Q: A phenylalanine sits on a strand of the target, the toxin RelE from Bacteroidota, with helices nearby. A nanobody is designed against this site.

Target: MSYNVFVVPQFKKELKKLAKKYPSIKDDFTAFIKTIELNPKQGISLGNNCYKVRIAIQSKGKGKRGGARIITHFLVDKATVFLLSIYDKSSKNNLSKQELIELLKDIPD

Starting nanobody: QVQLVESGGGLVQAGGSLRLSCAASGSSISDYTMGWYRQAPGKQREVVATSSTDGTTNYADSVKGRFTISRDNDKNTVDLQMNNLKPEDTADYYCRAALTVDDLPIESYWGQGTQVTVSS

Structure prediction before any mutation:
Amino acid sequence: MSYNVFVVPQFKKELKKLAKKYPSIKDDFTAFIKTIELNPKQGISLGNNCYKVRIAIQSKGKGKRGGARIITHFLVDKATVFLLSIYDKSSKNNLSKQELIELLKDIPD
Amino acid sequence: QVQLVESGGGLVQAGGSLRLSCAASGSSISDYTMGWYRQAPGKQREVVATSSTDGTTNYADSVKGRFTISRDNDKNTVDLQMNNLKPEDTADYYCRAALTVDDLPIESYWGQGTQVTVSS
């Protein structure tokens, strides 16, 4: 069974920024999509059916620990994973609960 | 926000034909790359055919000349005509709608699938 994936507008903006910096990001993200479609709960739980997933950025050469973080939300009733935010580890601290709540407002009704 | 429902699967003799249909709701398919995928027991899901927004179609080598994908943006459907069916075409067939912006995949929706069984 494959699950739906929806990228919210903030995620699109963030991904475009990373794509300018890291030439491999399109391929890295496409590979990630294949995994999240099969395993919507992958990563570390943040509560509220949200998860933090680590992905490698091949052109950065730092493995998953030195790569990017993706914040997801799994909505069971719609069998859909929403991709809320993506950021480079080096550019952002951990996400606060307040920031997570704000991200959840970007999910379309 | 696209819901996809496949239909048309069933049991068919080798050499026969079957037409699968995928009905979309929630949004128009005109902006989506539509595709048919299949998964046989114990195998990985594979692409069978795709129809891009500009009308370009692509087929897996194993089905070229036998299968035809067609989209109807007015009816919001995408069909797969399958001719000269072989036992190796036996699989669950899935419809997918994918939106790509600036070569980045941003939306992906799947149907629940329809079973095709080809007997020898």
């Amino acid at each position: 069974m494959s699950y739906n994936v929806f990228v919210v507008p903030q995620f699109k903006k963030e991904l475009k920024k990373l794509a300018k910096k890291y030439p491999s990001i399109k391929d890295d993200f496409t590979a990630f999509i294949k995994t999240i479609e099969l395993n919507p709960k992958q990563g570390i739980s943040l509560g509220n059916n949200c998860y933090k997933v680590r992905i490698a950025i091949q052109s950065k050469g730092k493995g998953k620990r030195g790569g990017a973080r993706i914040i997801t939300h799994f909505l069971v009733d719609k069998a859909t994973v929403f991709l809320l935010s993506i950021y480079d580890k080096s550019s952002k601290n951990n996400l606060s609960k307040q920031e997570l709540i704000e991200l959840l407002k970007d999910i379309p009704d | 926000q696209v819901q996809l429902v496949e239909s048309g699967g069933g049991l068919v003799q080798a050499g026969g034909s079957l037409r699968l249909s995928c009905a979309a709701s929630g949004s128009s398919i005109s902006d989506y790359t539509m595709g048919w995928y299949r998964q046989a027991p114990g195998k990985q899901r594979e692409v069978v055919a795709t129809s891009s927004t500009d009308g370009t179609t692509n087929y897996a080598d194993s089905v070229k000349g036998r299968f035809t994908i067609s989209r109807d943006n007015d009816k919001n459907t995408v069909d797969l005509q399958m001719n000269n069916l072989k036992p190796e075409d036996t699989a669950d067939y899935y419809c997918r709608a994918a939106l790509t912006v600036d070569d980045l995949p941003i939306e992906s929706y799947w149907g629940q699938g329809t079973q095709v069984t080809v007997s020898s």

How do they meet?

A: The nanobody's CDR3 loop pairs its backbone with the target's Val5 and Val7, on either side of that residue, Phe6, and reaches across to the helices. Numbering is sequential along each chain. All structures and outcomes here are model predictions, and experiments might show something different.

Q: The first candidate puts glycine in place of the binder's Asp103. What happens?

A: The swap is predicted to be harmless. Aspartate forms a salt bridge with the target's Lys26, which glycine hardly reaches, so the bridge seems dispensable. The starting design remains the parent sequence, the best so far.

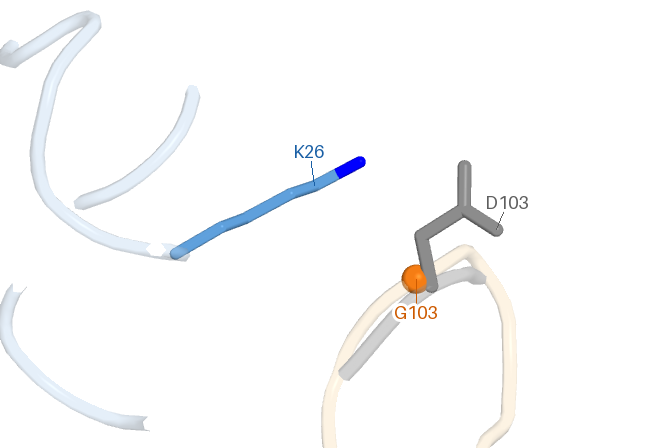
Glycine in place of Asp103 near Lys26, with the old side chain gray, the new one orange and target residues blue. Throughout, dashed lines are the polar contacts of just the one model drawn; a bond that most other predictions lack is treated as absent in the text.

Q: What about asparagine in place of Pro105, with valine in place of Tyr109?

A: It ranks lower. Proline rests against the target's Phe29, which asparagine only grazes, and position 109 moves from the target's Asn4 to Phe6. The binder also loses Ile106's backbone hydrogen bond to Val7, though Glu107 gains a bond there. Either swap could be responsible.

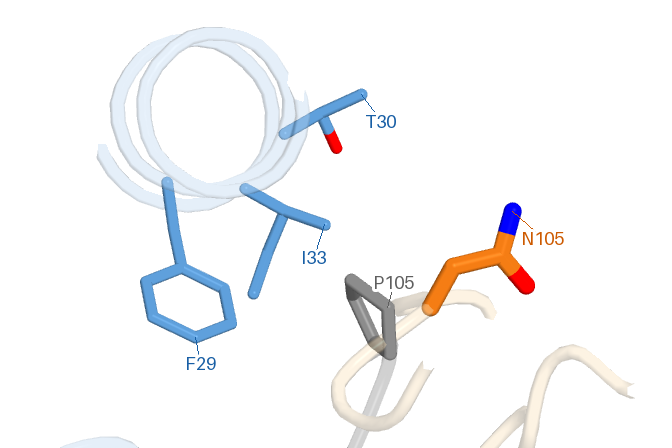
Asparagine in place of Pro105, with the target's Phe29, Thr30 and Ile33.

Q: Tyrosine in place of Glu107?

A: Predicted affinity decreases sharply. Glutamate lies against the target's Phe6. Another ring might seem a natural partner, but the nanobody can no longer be placed reliably.

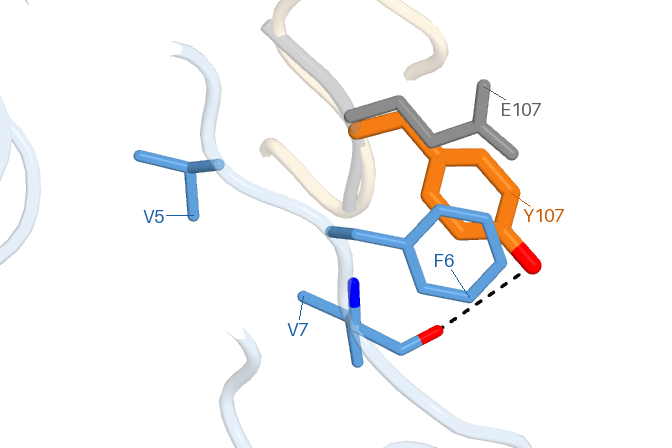
Tyrosine in place of Glu107, with the target's Val5, Phe6 and Val7.

Q: Asparagine in place of Asp103, and histidine in place of Ser108?

A: This is expected to be a weaker binder. Asparagine gives up the salt bridge to the target's Lys26. Histidine keeps serine's hydrogen bonds to the target's Val5 and Glu37 and adds contact with Ile33, so the contacts show no clear culprit.

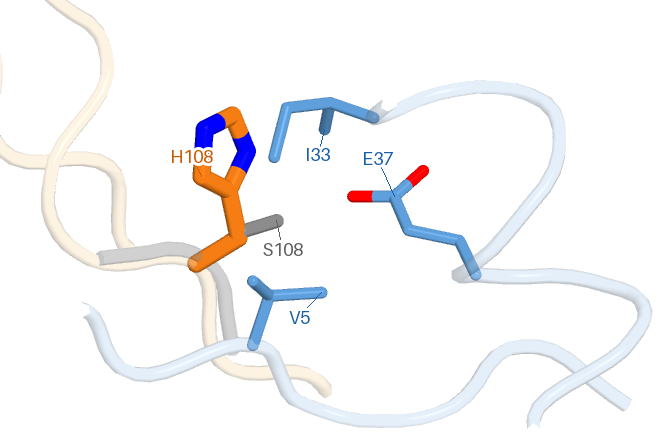
Histidine in place of Ser108, with the target's Val5, Ile33 and Glu37.

Q: Arginine in place of Leu104?

A: It ranks far lower. Leucine nestles against the target's Leu15 and Lys26, whereas arginine yields no dependable complex. A positive charge probably suits neither the greasy leucine nor the nearby lysines.

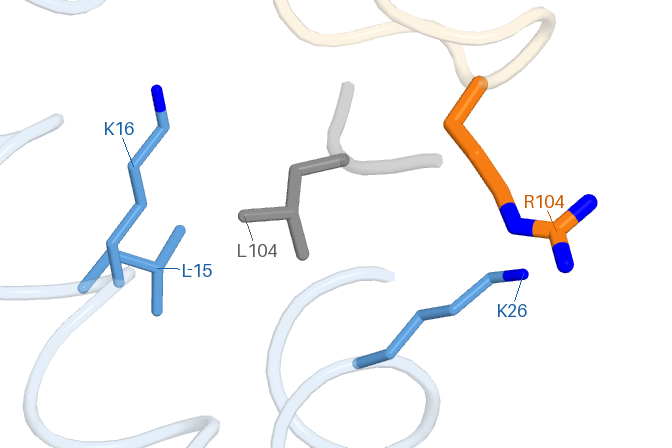
Arginine in place of Leu104, laid onto the parent's pose, with the target's Leu15, Lys16 and Lys26.

Q: Phenylalanine in place of Ile106, plus leucine in place of Glu107?

A: The pair is predicted to be very harmful. The original residues lie along the target's strand, against Val7 and Phe6 respectively. With both replaced, the binding arrangement is uncertain, and the blame cannot be divided.

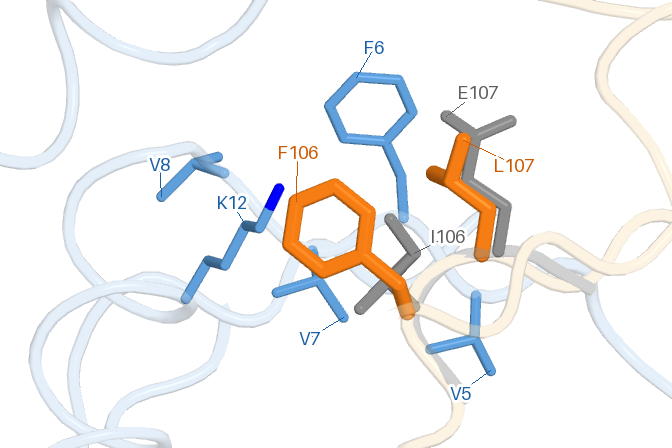
Phenylalanine in place of Ile106 and leucine in place of Glu107, with the target's Val5 through Val8 and Lys12.

Q: Isoleucine in place of Asp103, and glycine in place of Ser108?

A: A much weaker binder is expected, with no trustworthy structure. The swaps remove the side chains that bond to the target's Lys26 and Glu37. Glycine may also loosen the strand pairing, though it is not tested alone at 108.

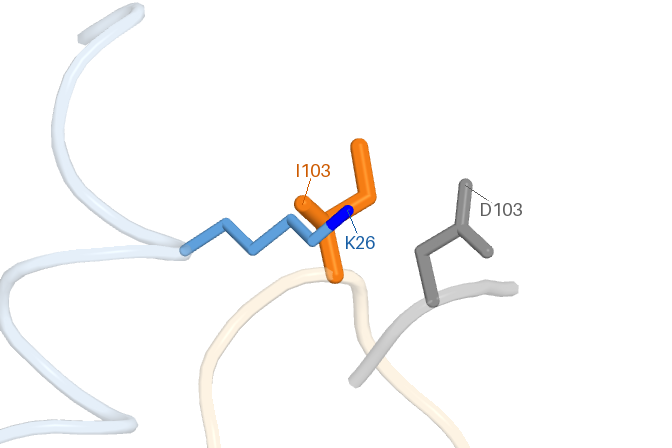
Isoleucine in place of Asp103, laid onto the parent's pose, with the target's Lys26.

Q: Asparagine in place of Leu104, with phenylalanine in place of Ile106?

A: Predicted affinity decreases greatly. Asparagine leaves the target's Leu15 and hydrogen-bonds to Thr30, while phenylalanine turns from Val7 toward Leu15 and Phe29. The salt bridges from the binder's Asp102 and Asp103 disappear too, suggesting a loop that sits differently.

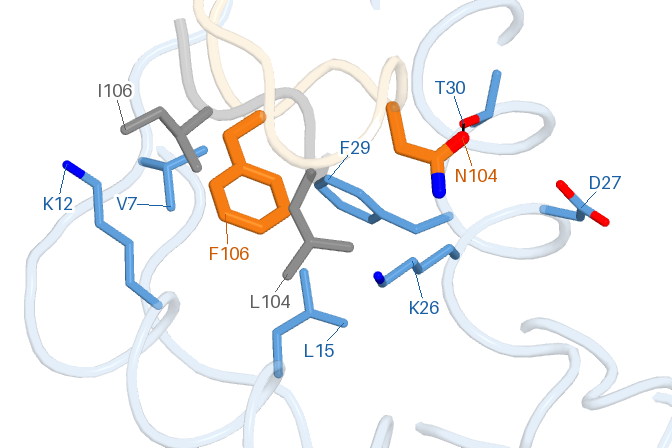
Asparagine in place of Leu104 and phenylalanine in place of Ile106, with target residues including Val7, Leu15, Phe29 and Thr30.

Q: Leucine in place of Glu107, by itself?

A: The candidate ranks far lower, again without a reliable fit. This swap alone could therefore account for the earlier result with Phe106. Like tyrosine, leucine appears a poor substitute beside the target's Phe6, although glutamate's contacts don't reveal why.

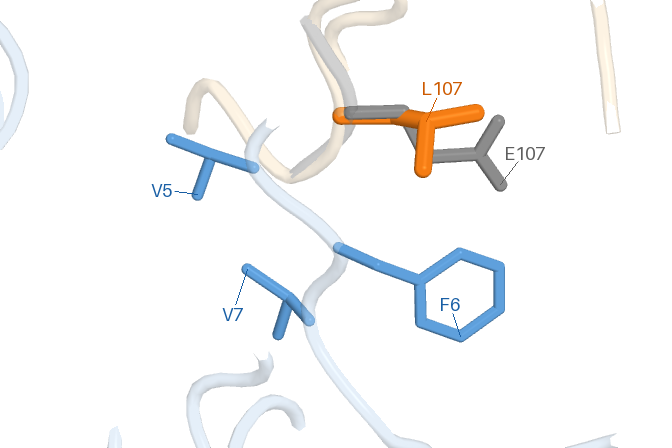
Leucine in place of Glu107, with the target's Val5, Phe6 and Val7.

Q: Isoleucine in place of Pro105, and asparagine in place of Glu107?

A: Together they are predicted to be harmful. Isoleucine only brushes the target's Phe29, where proline sits snugly. Asparagine keeps the Phe6 contact and hydrogen-bonds to the backbone of Val7, so a small polar residue at 107 at least allows a defined complex.

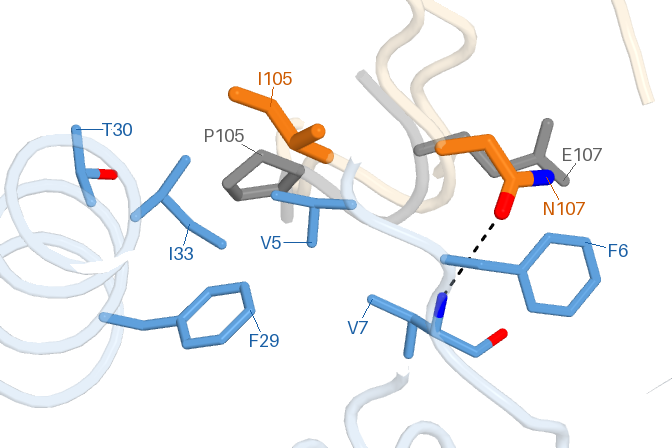
Isoleucine in place of Pro105 and asparagine in place of Glu107, with target residues including Phe6, Val7 and Phe29.

Q: Asparagine in place of Asp103, with nothing else?

A: Predicted affinity is about unchanged. As with glycine, losing the bridge to the target's Lys26 costs little. That points to histidine at 108 as the likely problem in the earlier pair.

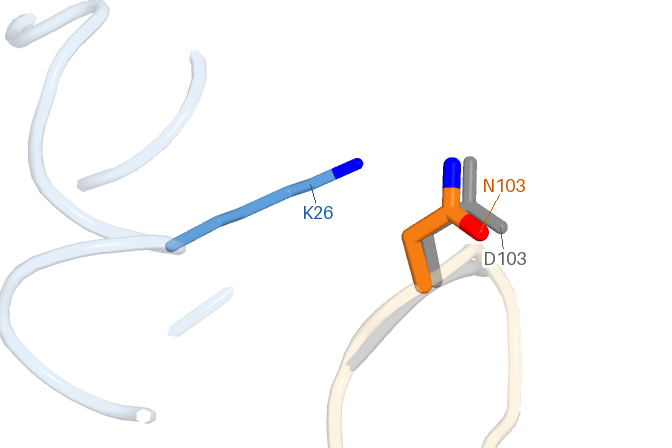
Asparagine in place of Asp103, with the target's Lys26.

Q: Phenylalanine in place of Leu104?

A: This is expected to be a stronger binder. The ring keeps leucine's contacts with the target's Leu15 and Lys26 and extends to Ala19 and Ile25, probably filling this hydrophobic patch more completely. It becomes the parent sequence.

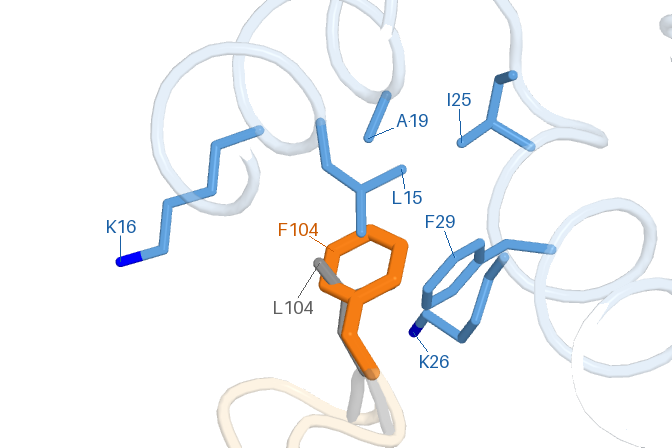
Phenylalanine in place of Leu104, with target residues including Leu15, Ala19, Ile25 and Lys26.

Q: Glutamine in place of Tyr109?

A: It ranks lower. Glutamine stays against the target's Asn4 and adds a hydrogen bond, but the binder's framework residues Arg45 and Trp110 lose their bonds to Ser2 and Glu37, respectively. Tyrosine may help hold this end of the interface in position.

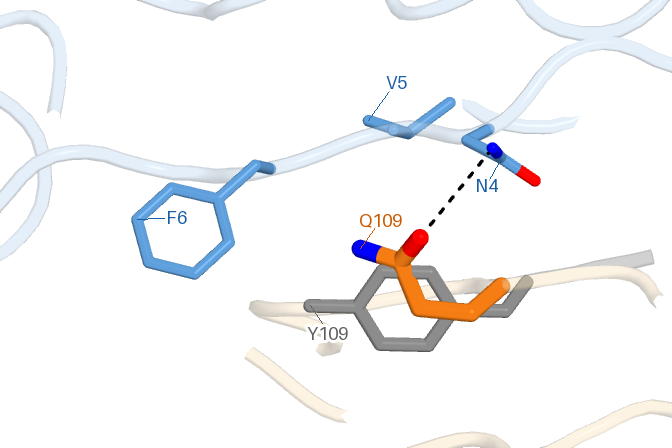
Glutamine in place of Tyr109, with the target's Asn4, Val5 and Phe6.

Q: Tyrosine in place of Asp103?

A: Predicted affinity decreases. Tyrosine leans on the target's Lys26 without a salt bridge. Since glycine and asparagine also lack the bridge and are tolerated, bulk is the likelier cause.

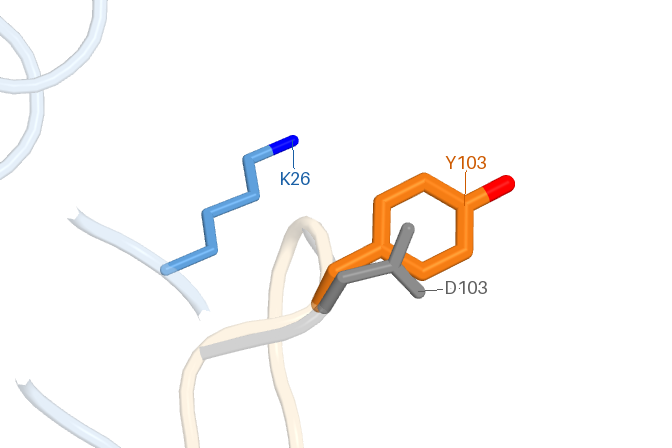
Tyrosine in place of Asp103, with the target's Lys26.

Q: Tyrosine in place of Ile106?

A: The swap is predicted to be helpful. Like isoleucine in the parent, tyrosine bonds backbone to backbone with the target's Val7 and lies against Val7 and Lys12. Meanwhile the binder's Asp102 loses its bridge to Lys16, and Phe104 draws away from Ala19 and Ile25, so the contacts don't explain the gain. Tyr106 joins Phe104 in the parent sequence.

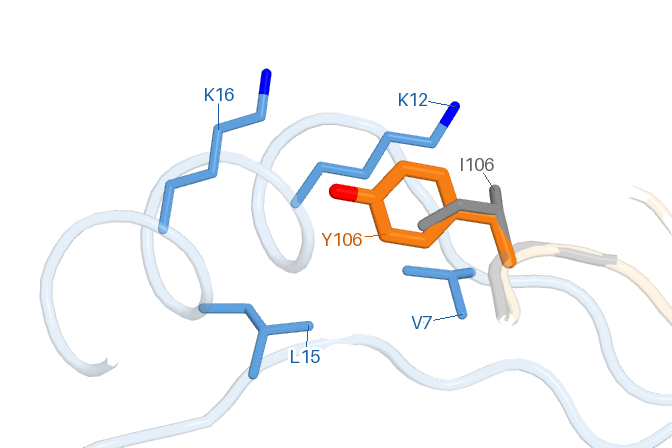
Tyrosine in place of Ile106, with the target's Val7, Lys12, Leu15 and Lys16.

Q: Valine in place of Pro105, and asparagine in place of Tyr106?

A: It ranks about level, and the parent sequence stays. Valine loosens proline's contact with the target's Phe29 and Ile33, and asparagine keeps only the backbone bond to Val7. Gains elsewhere may compensate: the binder's Val101 meets Lys12, Asp102 regains Lys16, and Phe104 returns to Ala19.

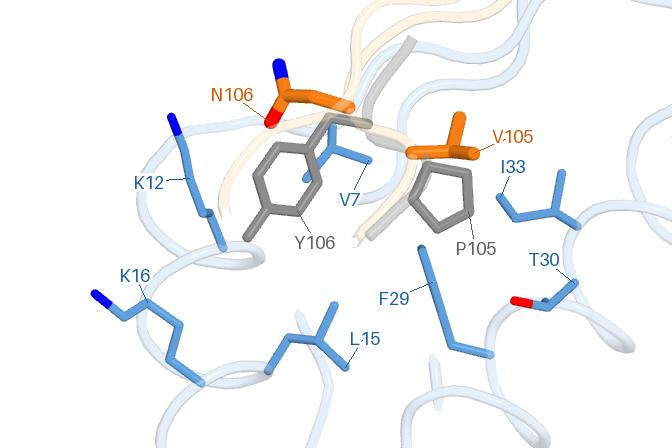
Valine in place of Pro105 and asparagine in place of Tyr106, with target residues including Val7, Lys12, Phe29 and Ile33.

Q: Arginine in place of Ala98, with isoleucine in place of Pro105?

A: Predicted affinity increases, and both swaps are carried forward. Neither residue at 98 has lasting contact with the target, and isoleucine meets Phe29 and Ile33 more lightly than proline. However, the binder's Phe104 regains Ala19 and Trp110 recovers a hydrogen bond to Glu37. The benefit may be indirect, and neither swap can be credited alone.

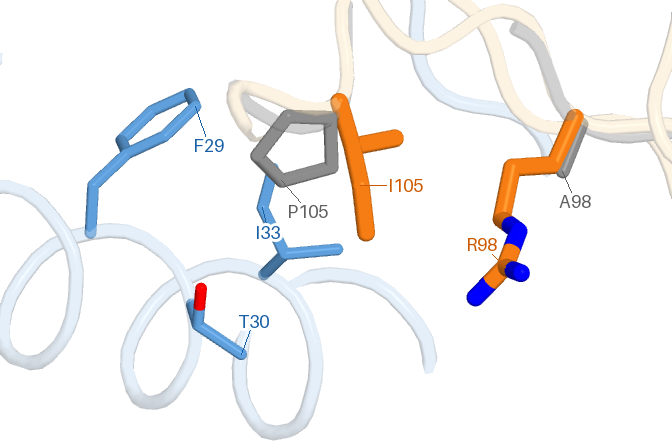
Isoleucine in place of Pro105 and arginine in place of Ala98, with the target's Phe29, Thr30 and Ile33.

Q: Which design is best overall?

A: That last candidate, carrying Arg98, Phe104, Ile105 and Tyr106. It ranks far higher than the start, and its interface is predicted with confidence.

Final nanobody: QVQLVESGGGLVQAGGSLRLSCAASGSSISDYTMGWYRQAPGKQREVVATSSTDGTTNYADSVKGRFTISRDNDKNTVDLQMNNLKPEDTADYYCRARLTVDDFIYESYWGQGTQVTVSS

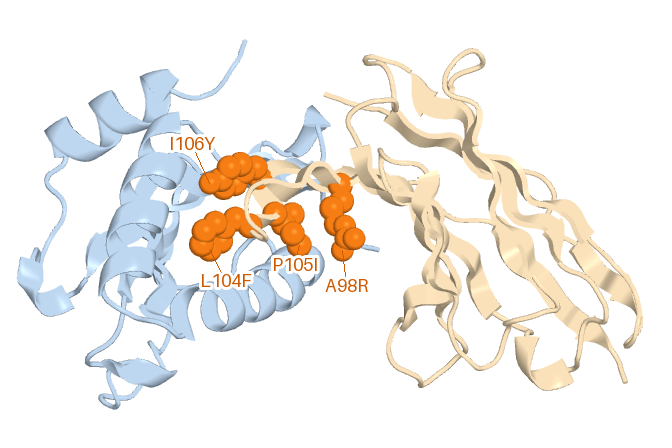
The final complex, target pale blue and binder pale orange, with side chains that differ from the start as orange spheres.

Q: What does this target want from a binder?

A: The predictions favor a CDR3 whose backbone pairs with the target's Val5 and Val7 through positions 108 and 106. They favor a large hydrophobic ring at 104 for the target's Leu15, Ala19, Ile25 and Lys26, and tyrosine at 106 beside Val7 and Lys12.

Glu107 against the target's Phe6 and Tyr109 against Asn4 are best kept. In the final design, the binder's Arg96, Ser108 and Trp110 all bond to the target's Glu37, and Arg45 to Ser2. Position 103 can lose its charge if it stays small, and 105 need not be proline.

The predictions argue against arginine at 104, tyrosine or leucine at 107, tyrosine at 103, glutamine at 109 and, less directly, histidine at 108.